# Substitutions in a nanobody against a VRR-NUC domain protein

The target was a VRR-NUC domain-containing protein from Caudoviricetes.

Target sequence: MLEASIEKYLIGVVKKYQGISLKLVPFGLKGIPDRLIVLPGPRIIFCELKRPEGGRYSPHQIEWRRRLTALGCEWAGVKTKAEVDALIGGTPNEQ

Starting nanobody, numbered sequentially rather than by an antibody scheme: QVQLVESGGGLVQPGRSLRLSCAASGYTIAFDPLAWYRQAPGKQRELVASIFTTGRTSYADSVKGRFTISRDNGKNTVYLQMNSLKPEDTAVYYCNVNFGDYWGQGTQVTVSS

All structures and binding effects described here were predicted by computation, and none was measured.

## Trial 1

Binder serine 58, a CDR2 residue resting against target Ala86, was changed to isoleucine. Predicted binding was far weaker, and the starting design remained the baseline. No reliable complex emerged, although a branched side chain may have been too bulky so close to the target helix.

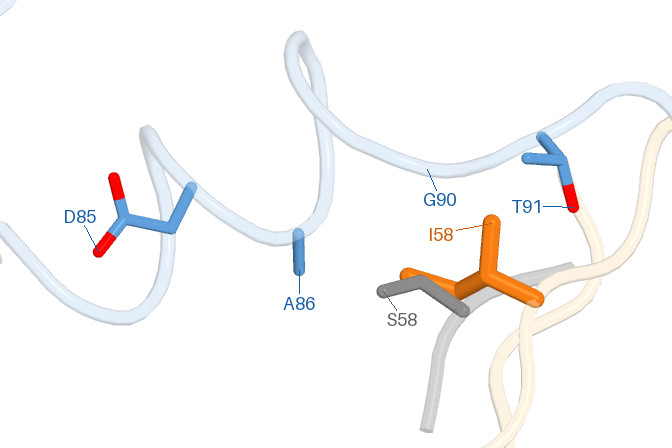
Serine 58 to isoleucine near target Asp85, Ala86 and Thr91, with the old side chain gray, the new one orange and target residues blue. In every panel, a dashed line is a polar contact in that particular model; the text goes by what most predictions agree on, which may be fewer bonds.

## Trial 2

Two binder substitutions were combined: threonine 28 to lysine in CDR1 and arginine 56 to tyrosine in CDR2. Thr28 had no persistent target contact, while Arg56 lay against target Thr91, Pro92 and the similarly charged Arg43. The variant was predicted to bind better and became the baseline, carrying both substitutions forward.

Tyr56 kept those neighbours and added target Gly90, whereas Lys28 found no lasting partner. Binder Thr54 gained a hydrogen bond to target Glu74, and binder Phe99 left target Ala76. A neutral ring plausibly packed better and relieved repulsion from Arg43, but neither substitution was tested alone.

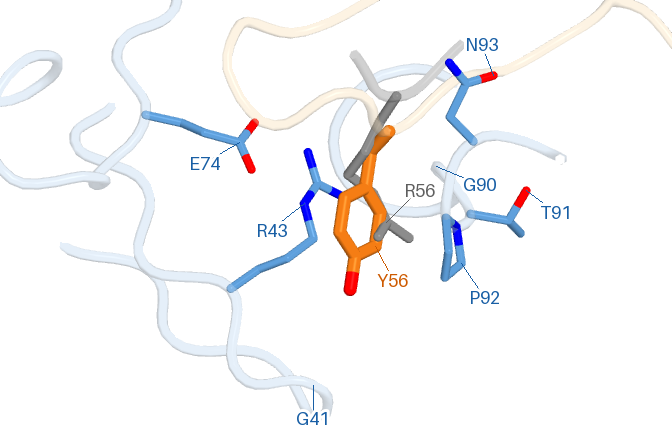
Arginine 56 to tyrosine beside target Arg43, Gly90, Thr91 and Pro92.

## Trial 3

In CDR3, binder glycine 100, which only grazed target Lys50, was changed to tyrosine. Predicted binding was essentially unchanged, and the baseline was kept. The ring merely brushed target Ile62, and the binder shifted, exchanging some contacts for others. The position apparently had room for a large side chain but offered this one little to pack against.

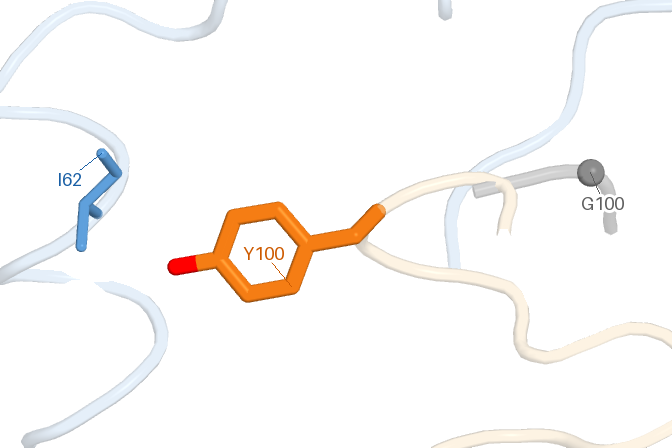
Glycine 100 to tyrosine near target Ile62, with the old binder superimposed on the new pose.

## Trial 4

Binder phenylalanine 99 was changed to tyrosine. This CDR3 residue had contacted target Val78 and Glu83, with its backbone hydrogen-bonded to target Lys50. The variant was predicted to bind worse and was dropped.

In a shifted pose, Tyr99 lay among target Tyr57, Ile62, Arg65 and Trp75. The added hydroxyl may have been costly to accommodate in this partly nonpolar patch.

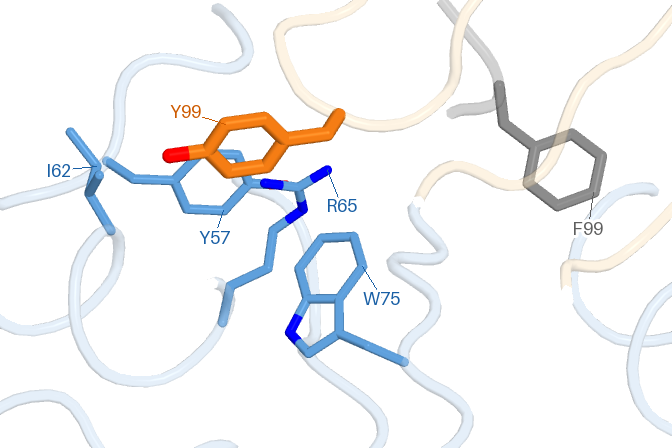
Phenylalanine 99 to tyrosine among target Tyr57, Ile62, Arg65 and Trp75, with the old binder superimposed on the new pose.

## Trial 5

Binder asparagine 98, in CDR3, was changed to serine. It had touched target Ala76 and hydrogen-bonded to target Tyr57, the Gly77 backbone and, through its own backbone, Lys50. Predicted binding became much weaker, so Asn98 stayed.

Ser98 made only marginal contact with Lys50, Tyr57 and Gly77, and neighbouring binder Phe99 moved from target Val78 and Glu83 to Ile62 and Arg65. Serine was probably too short to replace the amide against the target strand.

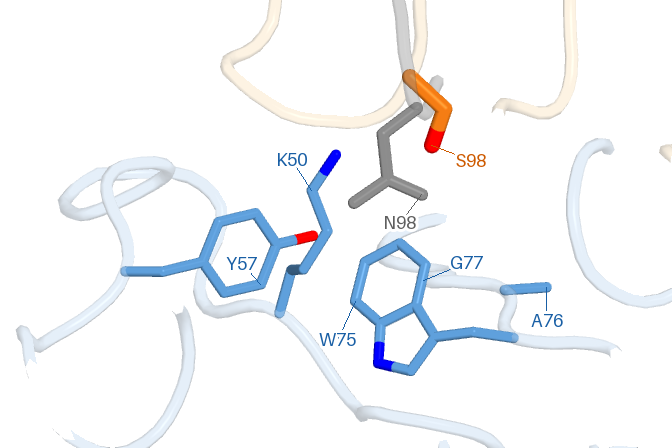
Asparagine 98 to serine near target Lys50, Tyr57, Ala76 and Gly77.

## Trial 6

The binder's CDR2 received two substitutions, threonine 53 to methionine and tyrosine 56 to glutamine. Thr53 had touched target Thr69, and Tyr56 had covered target Arg43 and the loop from Gly90 to Pro92. The pair was predicted to bind far worse and was discarded. The binder could not be placed with confidence, so either crowding at position 53 or loss of the ring could have contributed.

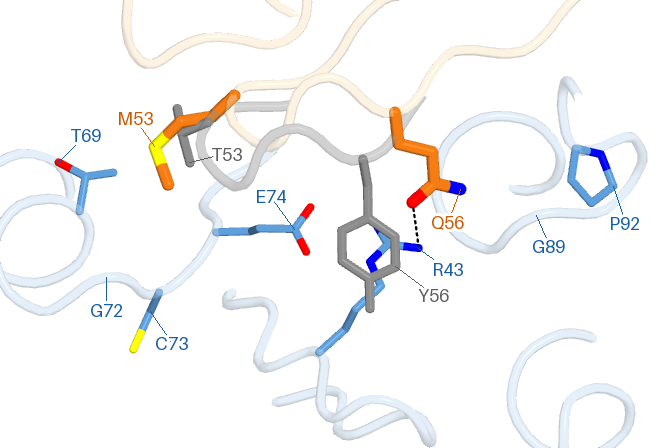
Threonine 53 to methionine and tyrosine 56 to glutamine near target Arg43, Thr69, Glu74 and Pro92.

## Trial 7

Binder threonine 53, adjoining target Thr69, was changed to tyrosine with no other substitution. Predicted binding was far weaker, leaving the baseline in place. There was no dependable pose to inspect, but both replacements for Thr53 were larger, consistent with limited space beside the target helix.

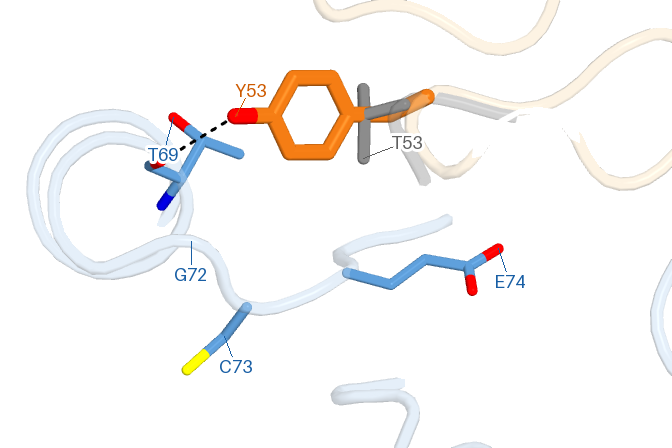
Threonine 53 to tyrosine near target Thr69, Gly72, Cys73 and Glu74.

## Trial 8

Binder glycine 100, in faint contact with target Lys50, was changed to glutamine. Predicted binding was stronger, and Gln100 joined Lys28 and Tyr56 in the new baseline.

Gln100 only skimmed target Gly55, Arg56, Tyr57 and Ile62. Binder Leu47, Asn98 and Phe99 gained packing against target Ala82, Gly77 and Tyr57, respectively. Asn98 lost its contacts with target Tyr57 and Ala76, and binder Asp32 lost packing against target Arg65 while keeping their salt bridge. Glutamine's own contacts did not explain the gain, which may have come from a rearrangement of CDR3.

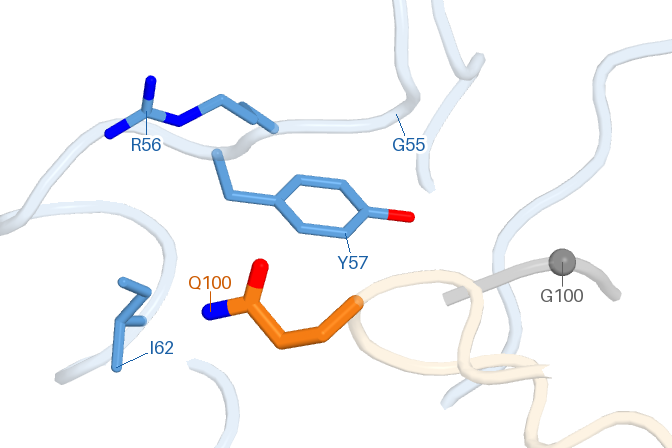
Glycine 100 to glutamine near target Gly55, Arg56, Tyr57 and Ile62, with the old binder superimposed on the new pose.

## Trial 9

This trial paired binder phenylalanine 31 to tyrosine with phenylalanine 99 to glycine. Phe31, in CDR1, had touched target Thr69, while Phe99 by now sat among target Tyr57, Ile62, Arg65 and Trp75. The variant was predicted to bind worse and was not kept.

Tyr31 still met Thr69, but Gly99 scarcely reached the patch, although binder Pro33 gained contact with target Trp75. Lost aromatic packing and a looser loop were plausible causes, though the two substitutions were not separated.

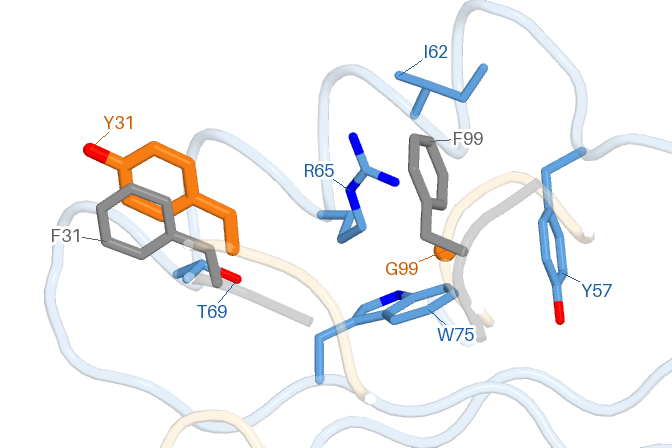
Phenylalanine 31 to tyrosine and phenylalanine 99 to glycine with target Tyr57, Ile62, Arg65, Thr69 and Trp75.

## Trial 10

Binder tyrosine 56 was changed to threonine, and asparagine 98 to tyrosine. Tyr56 had rested on target Arg43 and Gly90 to Pro92, and Asn98 had hydrogen-bonded to target Lys50 and Gly77. Much weaker predicted binding left the baseline unchanged. No credible complex was obtained. Removing a ring from one site and forcing one into the other could each have been harmful.

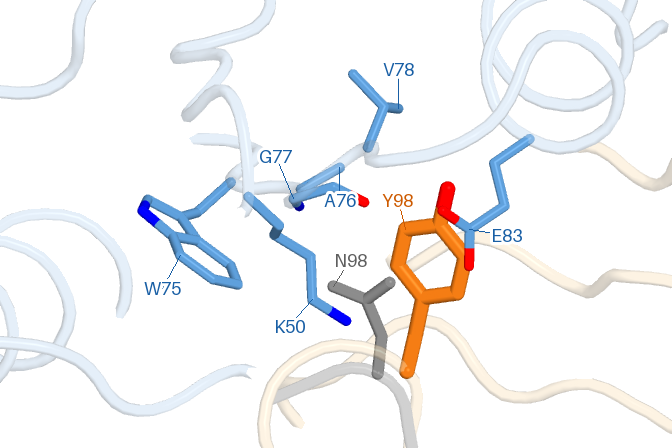
Asparagine 98 to tyrosine near target Lys50, Trp75, Gly77 and Glu83, with the variant superimposed on the baseline pose.

## Trial 11

Binder phenylalanine 52, a CDR2 residue lying on Ala86 and Leu87 of a target helix, was changed to leucine. The variant was predicted to bind far worse, and Phe52 was retained. Leu52 kept the contact with Leu87 but lost Ala86. Hydrophobic character alone therefore seemed insufficient, and the broad ring was probably needed to span this surface.

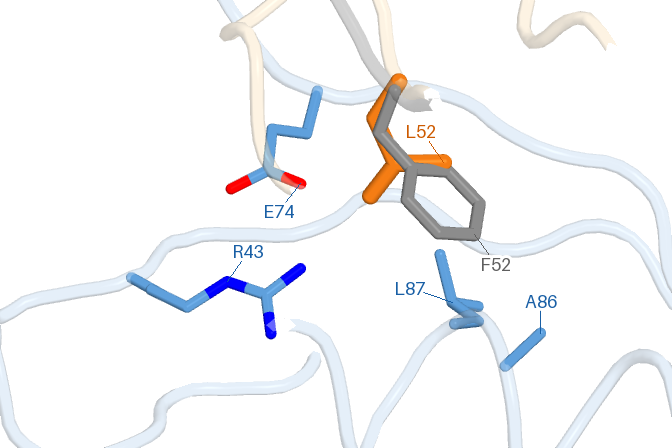
Phenylalanine 52 to leucine near target Arg43, Glu74, Ala86 and Leu87.

## Trial 12

Binder tyrosine 56 was returned to arginine, and asparagine 98 was changed to alanine. The former had contacted target Arg43 and Gly90 to Pro92, the latter target Lys50 and Gly77. Predicted binding was far weaker, and neither substitution was adopted. The pose was too uncertain to interpret. Arginine presumably restored repulsion from Arg43, and alanine lacked a hydrogen-bonding side chain, but their separate effects were unknown.

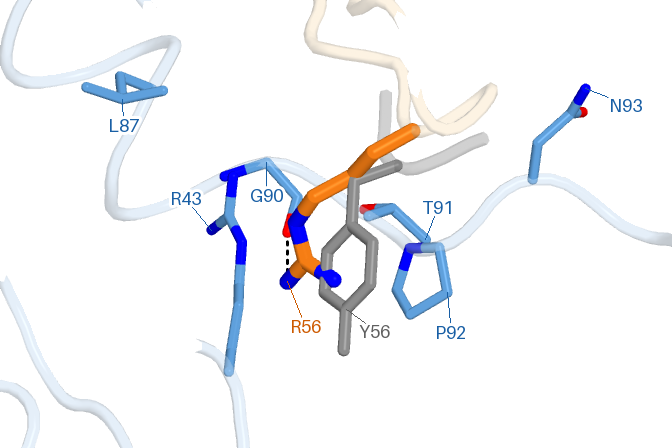
Tyrosine 56 to arginine beside target Arg43, Gly90, Thr91 and Pro92.

## Trial 13

Binder tyrosine 56, set against target Arg43 and Gly90 to Pro92, was changed to aspartate on its own. This variant was predicted to bind much worse and was set aside. It yielded no reliable pose, even though aspartate could in principle pair with Arg43. The site thus appeared to reward broad aromatic packing more than opposite charge, in keeping with the paired trials that removed Tyr56.

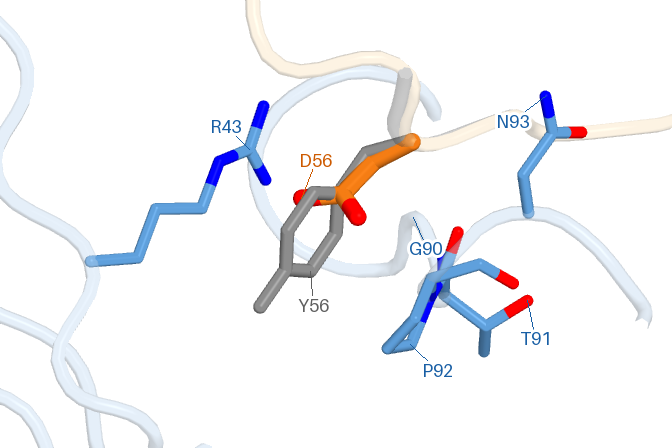
Tyrosine 56 to aspartate near target Arg43 and Gly90 to Asn93, with the variant superimposed on the baseline pose.

## Trial 14

Binder asparagine 98, hydrogen-bonded to target Lys50 and the Gly77 backbone, was changed to glutamine. Predicted binding was weaker, and the baseline stood.

Gln98 lost those bonds and only grazed target Gly77, Lys79 and Glu83, while binder Ser58 gained a hydrogen bond to the target Ala86 backbone. Since both shorter serine and longer glutamine fared worse, the site probably required the particular reach of asparagine.

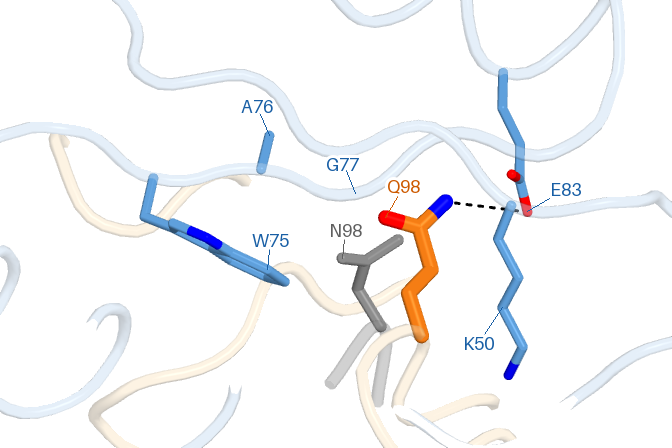
Asparagine 98 to glutamine near target Lys50, Ala76, Gly77 and Glu83.

## Trial 15

Binder aspartate 101, a CDR3 residue forming salt bridges with target Lys50 and Lys79, was changed to tyrosine. The variant was predicted to bind worse, so Asp101 remained.

The pose shifted, and Tyr101 settled against target Arg51, Gly55, Arg56 and Tyr57. CDR1 gained packing on target Arg65 and Arg66, but binder Leu47, Asn98 and Phe99 lost contacts. The new packing apparently did not compensate for the lost charge pairing.

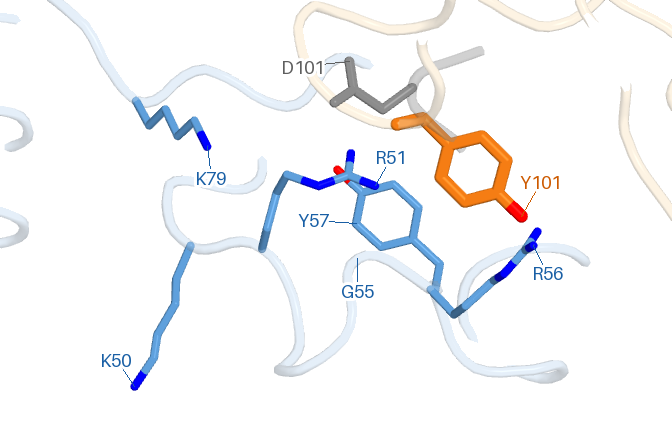
Aspartate 101 to tyrosine with target Lys50, Arg51, Gly55, Arg56, Tyr57 and Lys79.

## Trial 16

In CDR1, binder aspartate 32, the salt-bridge partner of target Arg65, was changed to tyrosine. Predicted binding was far weaker, and the substitution was rejected.

Tyr32 lay against Arg65 without the salt bridge. Binder Tyr27 and Asn98 lost hydrogen bonds to target Arg65 and Gly77, respectively, and binder Pro33 left target Ala76, although binder Phe99 gained contacts with target Lys79 and Glu83. Lost charge and added bulk probably disturbed the interface well beyond this position.

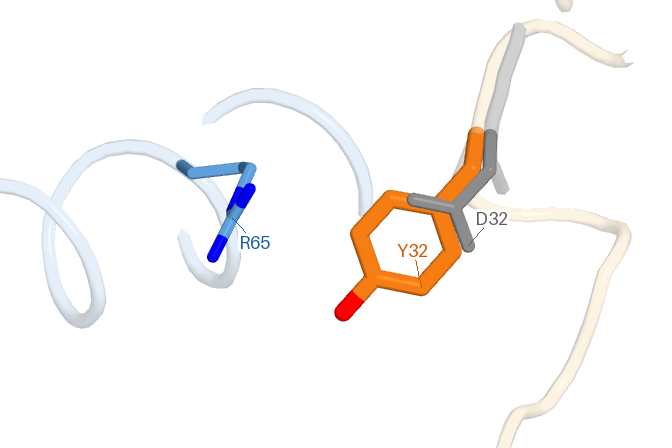
Aspartate 32 to tyrosine beside target Arg65.

## Final design and target preferences

The best design came from trial 8 and combined threonine 28 to lysine, arginine 56 to tyrosine and glycine 100 to glutamine. It was predicted to bind far better than the starting nanobody, with moderate confidence in the modelled interface.

Final sequence: QVQLVESGGGLVQPGRSLRLSCAASGYKIAFDPLAWYRQAPGKQRELVASIFTTGYTSYADSVKGRFTISRDNGKNTVYLQMNSLKPEDTAVYYCNVNFQDYWGQGTQVTVSS

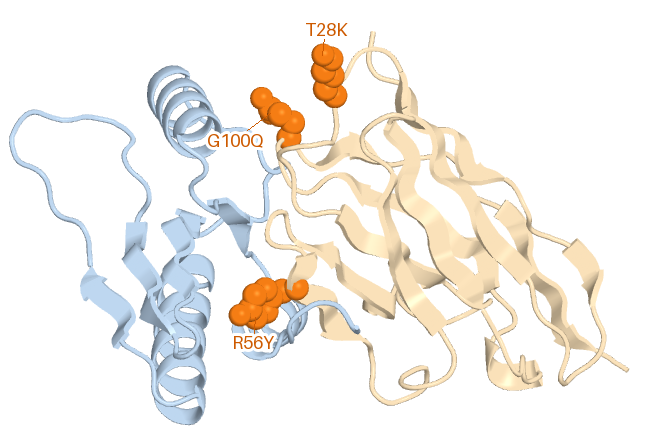
The whole final complex, with the target pale blue, the binder pale orange and side chains that differ from the start as orange spheres.

The predictions favored aromatic binder residues on the main packing surfaces: Phe52 on target Ala86 and Leu87, Tyr56 across target Arg43 and Gly90 to Pro92, and Phe99 among target Tyr57, Ile62, Arg65 and Trp75. They also favored binder Asp32 opposite target Arg65, binder Asp101 opposite target Lys50 and Lys79, and the short amide of binder Asn98 at the target Gly77 backbone. Glutamine was preferred to glycine or tyrosine at binder position 100, perhaps indirectly, while a separate role for Lys28 was never established.

The predictions argued against enlarging binder Thr53 or Ser58, altering the length of Asn98, removing the rings at positions 52, 56 or 99, or adding a hydroxyl to Phe99. They also disfavored trading either salt-bridging aspartate for tyrosine, even when the ring found packing of its own.